# Fitting a nanobody to an acidic helical surface

How does a binder grip a surface where acidic side chains crowd around a few oily ones? Covering the oily patches is favorable, but a carboxylate pulled out of water needs new hydrogen-bond partners. That is the problem posed by this site on a helix-turn-helix protein from Bacillaceae.

Target sequence, possibly one domain of the protein: MKDVNVILINLDFLKAYLKDKDISQSQFADKVGVTQTTVNRIMNGKRNPGGKFIAGVLRSFNDLSFDEVFYYDKALSTE

Starting nanobody: QVQLVESGGGLVQPGRSLRLSCAASGYTISNYNLAWYRQAPGKQRELVASISVRGTQLYADSVKGRFTISRDNGKNTVYLQMNSLKPEDTAVYYCNVQVSDYWGQGTQVTVSS

Co-folded model of the target and the binder:
């Protein structure tokens, strides 16, 4: 039996972070290197983050770590 | 089983302070972002403050500069220091491990002259 790794976004944290830094979704998309449509879908829970999004966030925001913004699906990682 | 128990609420006059505590059991909080939410009667639950696994603190605009979130991983507890309380801060306050479905009963904070 093999677990499937699914990476999800802590949306409450990310939204609060962007609001704290006064960064719009358009500005966020530009910094991360994805489309504004992709950001909108991710922020509304309609799309999971891909490798480009994850790498873009961590590269563009040196004050953020993976564990703050992302997490593994707990239903697939039974404690 | 996972439990979150909020305490420290009460009735206070405007301008006064309260300190809320949230004790966690059934798991260790050190690997998780923690948050305080609040819900006033007839309103949607809103994020008040969060503290990340690395200690990054984020606040709603309405409480920034007045509230301070902190964590003590050794006591498995998260805190909310609430200074300069206003009537608008009246609500039930909940702590939460972000991205979890666990919610306790909360602790009532009432700010009234």
């Amino acid at each position: 039996m093999k677990d499937v790794n699914v990476i999800l976004i802590n949306l409450d944290f990310l939204k609060a972070y962007l609001k704290d830094k006064d960064i719009s979704q358009s500005q966020f998309a530009d910094k991360v290197g994805v489309t504004q449509t992709t950001v909108n879908r991710i922020m509304n829970g309609k799309r999971n983050p891909g490798g480009k999004f994850i790498a873009g966030v961590l590269r563009s925001f040196n004050d953020l770590s993976f564990d703050e913004v992302f997490y593994y699906d707990k239903a697939l990682s039974t404690e | 089983q996972v439990q979150l128990v909020e305490s420290g609420g009460g009735l206070v006059q405007p301008g006064r302070s309260l300190r809320l505590s949230c004790a966690a059991s059934g798991y260790t909080i050190s690997n998780y972002n923690l948050a305080w939410y609040r819900q006033a009667p007839g309103k949607q639950r809103e994020l008040v403050a969060s503290i990340s696994v690395r200690g990054t603190q984020l606040y709603a605009d309405s409480v920034k500069g007045r509230f301070t979130i902190s964590r003590d991983n050794g006591k498995n507890t998260v805190y909310l220091q609430m200074n300069s309380l206003k009537p608008e801060d009246t609500a039930v306050y909940y702590c939460n491990v972000q991205v979890s479905d666990y919610w306790g009963q909360g602790t009532q904070v009432t700010v009234s002259s």

Every structure and effect here comes from computer prediction, and none has been confirmed by experiment. Residues are numbered sequentially along each chain, without an antibody numbering scheme.

The starting nanobody uses all three binding loops. In CDR1, N33 hydrogen-bonds to the backbone of target E68. In CDR2, S52 and T56 also bond to E68, while L58 lies against the target helix carrying F13, A16, Y17 and D20. CDR3 meets target N10 and Y71. Each mutant adds one or more swaps to the baseline, the best design so far, and is compared with it.

## Around the three binding loops

What does T56I+V99P+S100H do to the starting design?

Prediction: It is expected to enhance affinity greatly, and becomes the baseline. Binder I56 gives up threonine's hydrogen bond to target E68, but binder V53 gains a backbone bond to that glutamate, and S52 settles against target F13. In CDR3, P99 keeps valine's contacts with target N10 and Y71, while position 100 still lacks a steady partner. CDR2 may be better seated, though no single swap can take the credit.

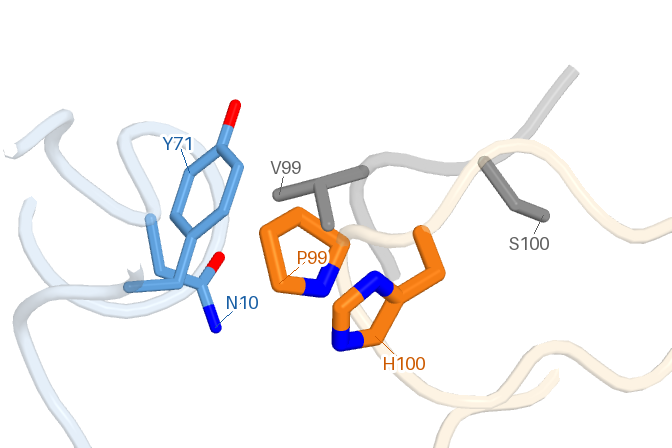
V99P+S100H beside target N10 and Y71, with old side chains in gray, new ones in orange and target residues in blue. In every panel, a dashed line is a polar contact in that particular model; the text follows the consensus of the predictions, so the two can differ.

How does L58I+Y102W fare?

Prediction: Expected affinity drops sharply. Binder L58 had rested along the target helix, whereas Y102 had no regular contact. The mutant cannot be placed reliably on the target, so a poor fit for isoleucine's different branching is only a guess.

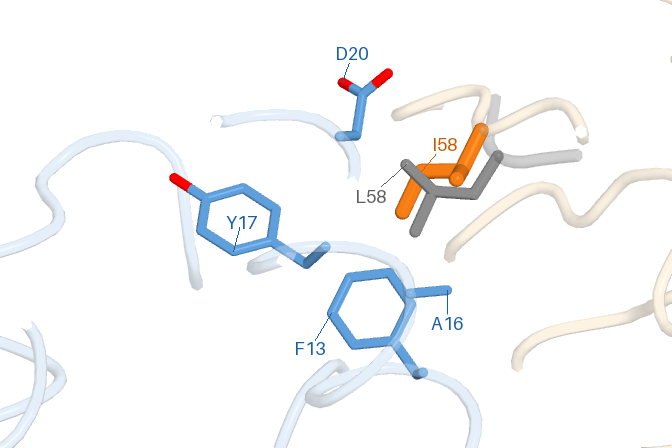
L58I with target F13, A16, Y17 and D20.

What about N31R+S50Y?

Prediction: This pair is expected to reduce affinity greatly. In the baseline, binder N31 only grazes target D67, and S50 grazes target F13. No dependable binding arrangement emerges for the mutant, perhaps because one or both larger side chains lack room.

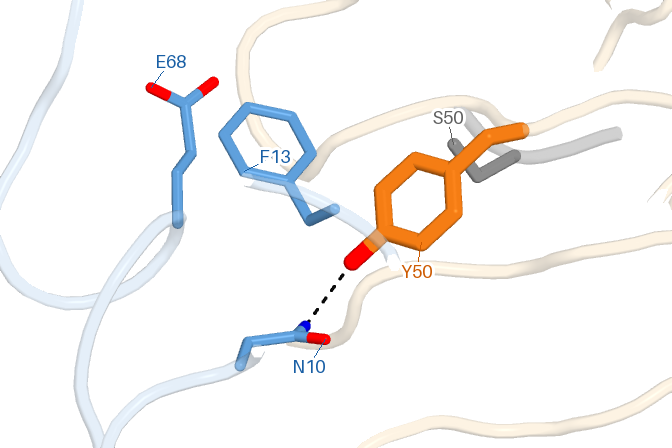
S50Y with target N10, F13 and E68.

What follows from N33G+R54F?

Prediction: A large loss of affinity is expected. Binder N33 had bonded to the backbone of target E68, while R54 bonded to E68 and the backbone of target N62. Removing those polar side chains may weaken this network, but the mutant's position is too uncertain to tell.

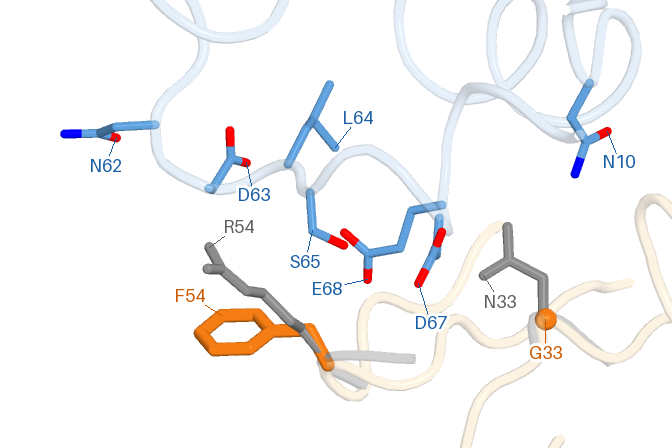
N33G+R54F laid onto the baseline pose, near target N62, D67 and E68.

How does N31L+S52R+Y102F compare?

Prediction: It is expected to reduce affinity severely, and yields no trustworthy complex. Of the replaced binder residues, only S52 was firmly engaged, touching target F13 and hydrogen-bonding to E68. Arginine might seem a natural partner for glutamate, yet it may be too bulky here. The other swaps could also contribute.

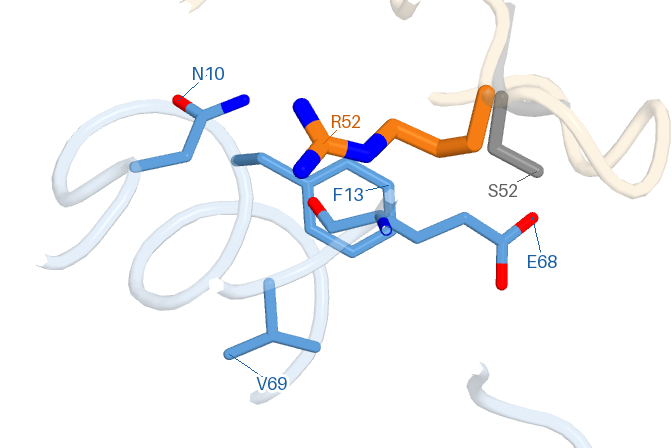
S52R overlaid on the baseline pose, among target N10, F13, E68 and V69.

## The CDR2 turn and target E68

What does R54G do alone?

Prediction: Expected affinity is essentially unchanged, so the baseline stays. Glycine loses arginine's bond to target N62 and its packing against E68, but keeps the backbone bond to E68. Elsewhere, binder V53 loses its backbone bond and binder K64 gains a salt bridge with target D20. The arginine side chain appears dispensable.

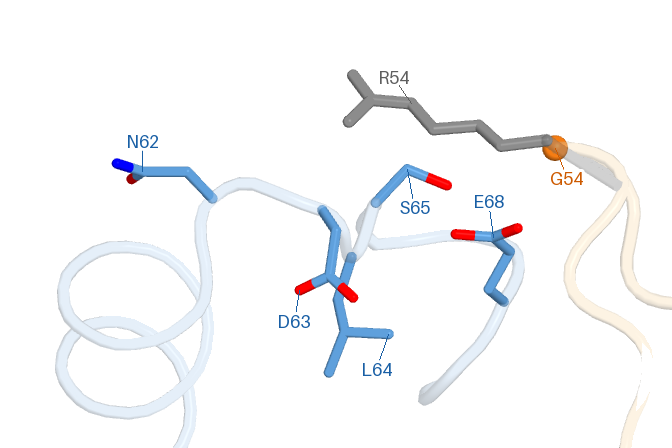
R54G beside target N62, D63, L64, S65 and E68.

Does the extra carbon in V53I matter?

Prediction: Yes, the swap is expected to enhance affinity, and it joins the baseline. Like valine, binder I53 touches target E68 and bonds to it through the backbone, but it also reaches target D67. The longer side chain probably adds packing without disturbing the polar anchor.

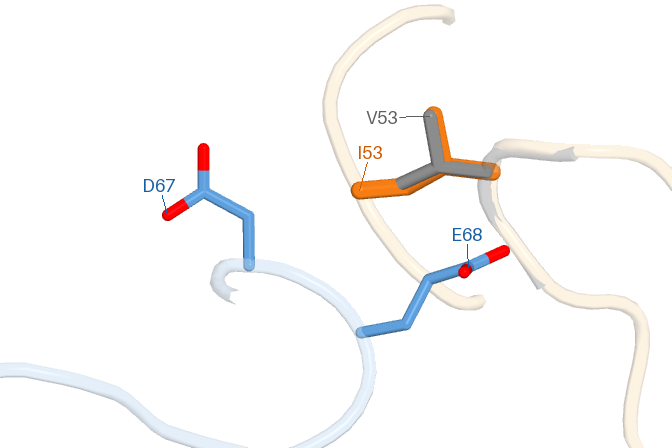
V53I against target D67 and E68.

What happens with N33V+R54K+I56R?

Prediction: Affinity is expected to fall steeply. Binder N33 and R54 had bonded to target E68, and I56 had leaned on target D63. The mutant finds no convincing placement. Valine cannot make asparagine's side-chain hydrogen bonds, which may matter, and added positive charge does not rescue the combination.

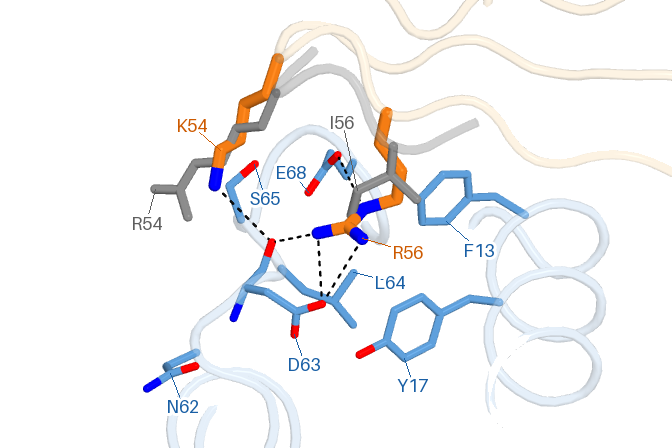
R54K+I56R near target Y17, N62, D63 and E68.

## CDR2 and the target helices

What is the effect of L58P?

Prediction: It is expected to reduce affinity. Proline keeps leucine's contacts with target F13 and A16 but falls short of Y17 and D20. Binder I56 picks up target F13 and Y17, apparently without making up for the lost reach.

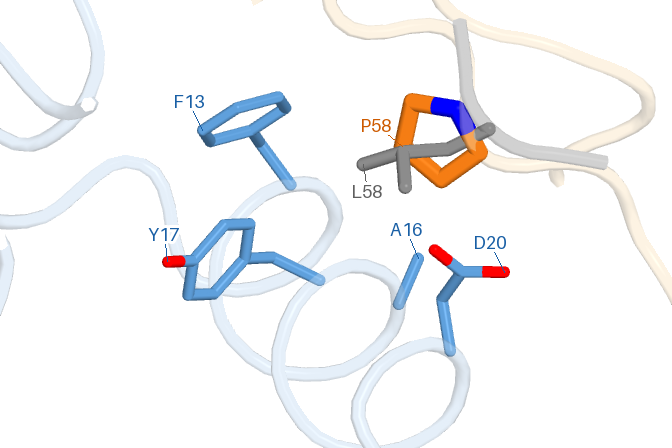
L58P facing target F13, A16, Y17 and D20.

And a proline in the turn, I53P?

Prediction: Expected affinity declines. Binder P53 still touches target E68, but loses the backbone bond to it and the contact with D67, while binder S52 slips off target F13. Proline has no backbone NH to donate, which plausibly explains the missing bond.

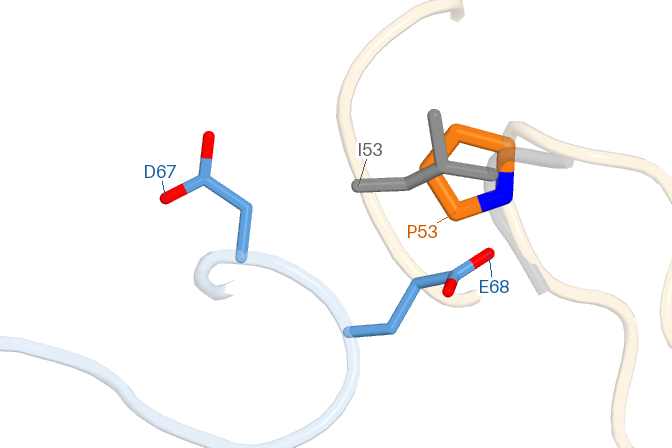
I53P beside target D67 and E68.

Where does I53V+L58M land?

Prediction: Far below the baseline in expected affinity. Returning to valine forfeits target D67, and methionine covers target F13, A16 and Y17 but misses D20. Binder Y37 also stops packing against target D12. Valine was already the less favored residue at 53, so methionine need not carry all the blame.

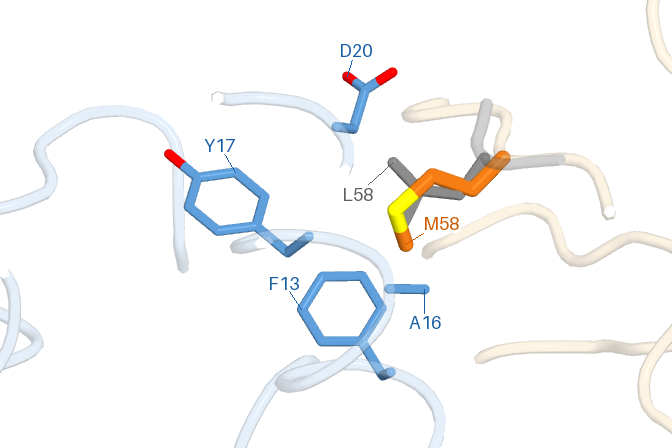
L58M alongside target F13, A16, Y17 and D20.

What comes of S52P+L58Y?

Prediction: The pair is expected to reduce affinity greatly. It removes the binder's serine hydroxyl beside target E68 and puts a broad ring where leucine met the helix. Either could be disruptive, but the modelled complex is too uncertain to reveal new contacts.

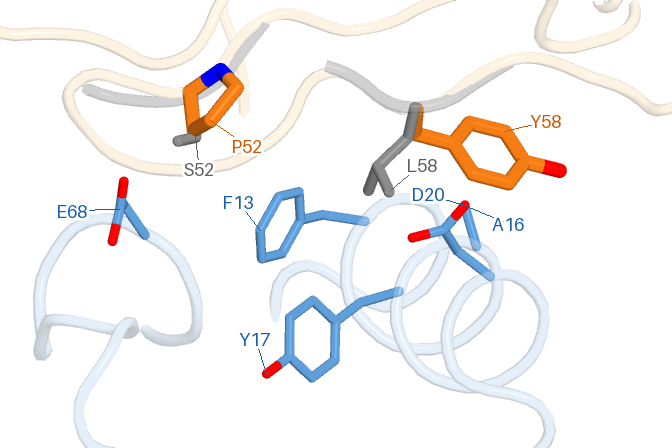
S52P+L58Y laid onto the baseline pose, with target F13, A16, Y17, D20 and E68.

How about the same tyrosine in G26L+L58Y+Y102N?

Prediction: Much weaker binding is expected. Of leucine's helix contacts, binder Y58 retains only target A16. Binder Y37 and Q98 also lose their packing on target D12 and N10, respectively. Binder positions 26 and 102 have no lasting contact before or after, making tyrosine the likeliest culprit, though it is not isolated.

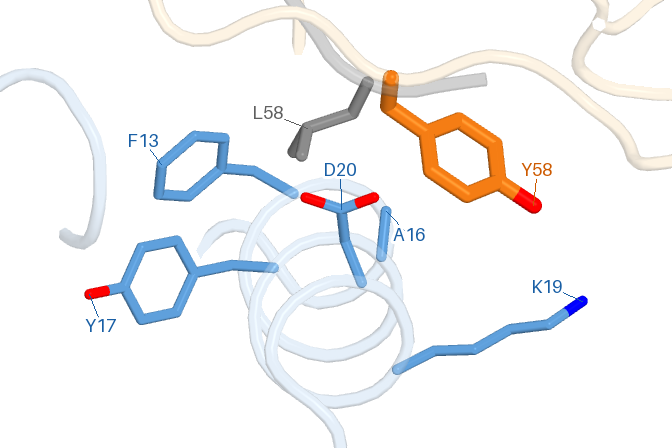
L58Y with target F13, A16, Y17, K19 and D20.

## In and around CDR1 and CDR2

What does L34M+R54G bring?

Prediction: It is expected to enhance affinity, and both swaps enter the baseline. Binder G54 sheds arginine's packing but keeps the backbone bond to target E68, and position 34 has no steady target contact either way. Farther off, binder V2 and Y27 now meet target L76, and binder Y32 bonds to the backbone of target S77. Since R54G alone was neutral in an earlier baseline, M34 may be adjusting the loops indirectly, but it is never tested by itself.

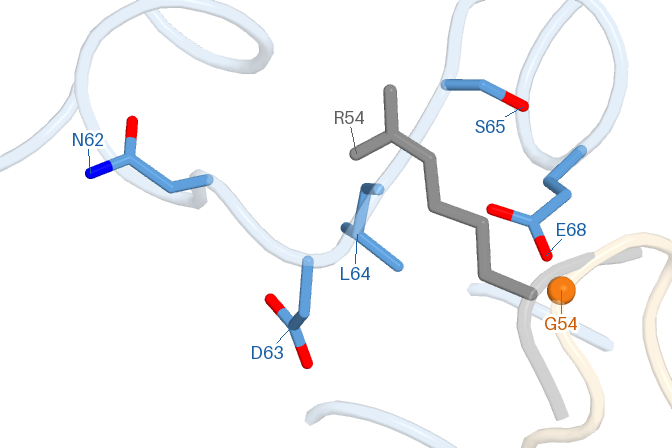
R54G near target N62, D63, L64, S65 and E68.

Does Q57T make a difference?

Prediction: Affinity is expected to stay about level, and the swap is not kept. Although binder position 57 sits between contact residues, neither glutamine nor threonine engages the target consistently.

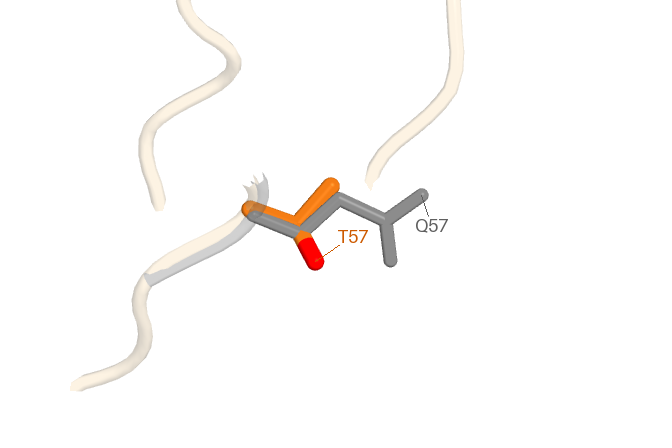
Q57T, with no target residue close enough to draw.

## The loops and the target's tail

What is the result of T28N+I56N+V97A?

Prediction: This mutant is expected to reduce affinity sharply. Binder N56 only brushes target D63, where isoleucine had packed, and N28 loses threonine's faint touch on target E79. Binder A97 no longer reaches target L76, and the binder's V2, Y27 and Y32 let go of it too. Losing this hydrophobic cluster is a plausible cause.

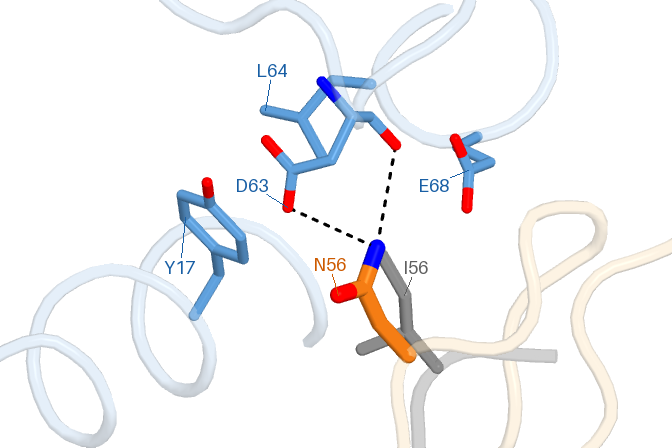
I56N among target Y17, D63, L64 and E68.

How does CDR1 respond to Y27N+T28A+N33D?

Prediction: Expected affinity plunges, and no reliable pose remains. The swaps remove the binder ring that met target L76, trim the residue near target E79, and put an acid where asparagine bonded to target E68. Charge repulsion is a reasonable suspect, but cannot be separated from lost packing.

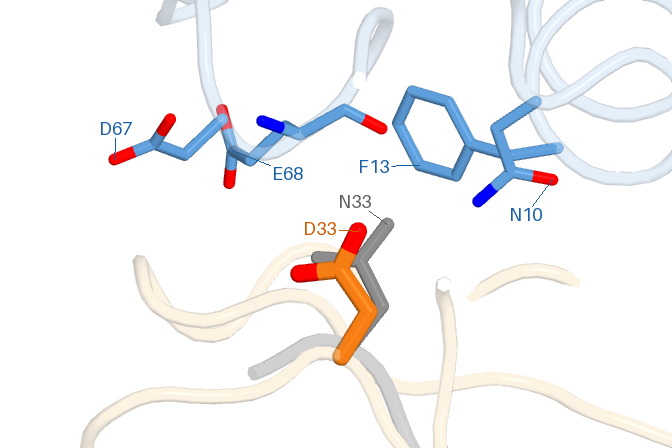
N33D superimposed on the baseline pose, near target N10, F13, D67 and E68.

What about N31S+Q57T?

Prediction: Little change in affinity is expected, and the baseline stands. Neither binder position holds a steady target contact before or after, which fits the neutral outcome.

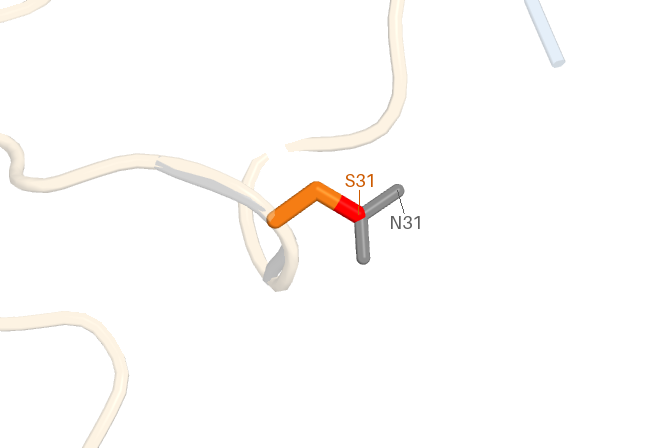
N31S, with no target residue near enough to show.

What does L58V+Y102R do?

Prediction: It is expected to reduce affinity greatly. The shorter binder V58 keeps target F13, A16 and Y17 but loses D20. Binder Y102 rests on target L76 in this baseline, whereas arginine does not, and binder V2, Y27 and Y32 lose L76 as well. Damage at both patches probably contributes.

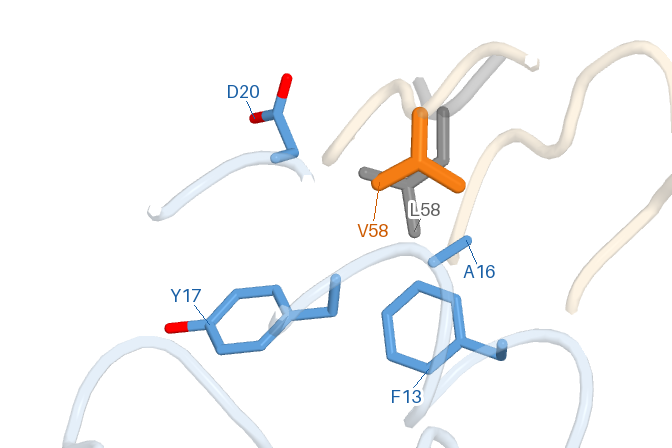
L58V against target F13, A16, Y17 and D20.

## The whole interface

The best design overall is L34M+V53I+R54G+T56I+V99P+S100H. It is expected to bind far more strongly than the starting nanobody, and its interface is predicted with confidence.

Final sequence: QVQLVESGGGLVQPGRSLRLSCAASGYTISNYNMAWYRQAPGKQRELVASISIGGIQLYADSVKGRFTISRDNGKNTVYLQMNSLKPEDTAVYYCNVQPHDYWGQGTQVTVSS

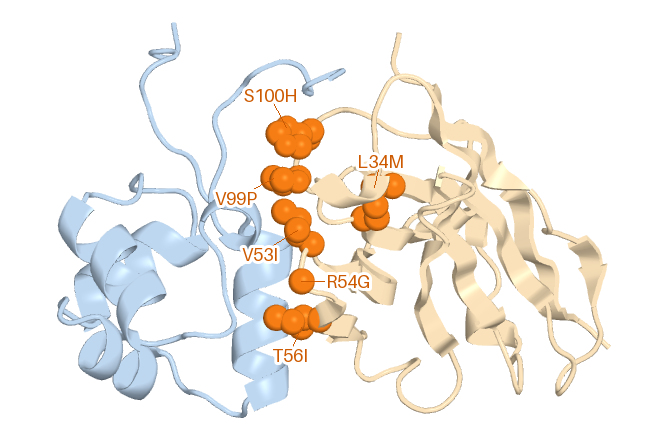
The final complex, with the target in pale blue, the binder in pale orange and side chains that differ from the start as orange spheres.

What does this target want? The predictions favor neutral hydrogen-bond partners around target E68: the binder's N33, a small hydroxyl at 52, and the backbone at 53 and 54. Isoleucine does best among the residues tried at 53, while 54 needs no side chain. Beside them, binder I56 packs against target D63, and leucine at 58 spans the target helix from F13 to D20. Every mutant replacing that leucine fares worse, although only proline is tested alone.

The predictions also favor a hydrophobic cradle for target L76, formed by binder V2, Y27, Y32, V97, H100 and Y102, which comes together in the design carrying M34 and G54. Binder Q98 and P99 cover the target's N10 and Y71 patch. From the framework, Y37 hydrogen-bonds to target D12 and D61 forms a salt bridge with target K19.

The clearest things to avoid are prolines at binder positions 53 and 58. Combined swaps also argue, less directly, against bulk at 50 or 52, replacing N33, and shrinking or charging the cradle. Despite the target's acidity, no mutant that adds an arginine improves predicted affinity. The predictions instead favor closely fitted hydrophobic side chains beside well-placed hydrogen bonds.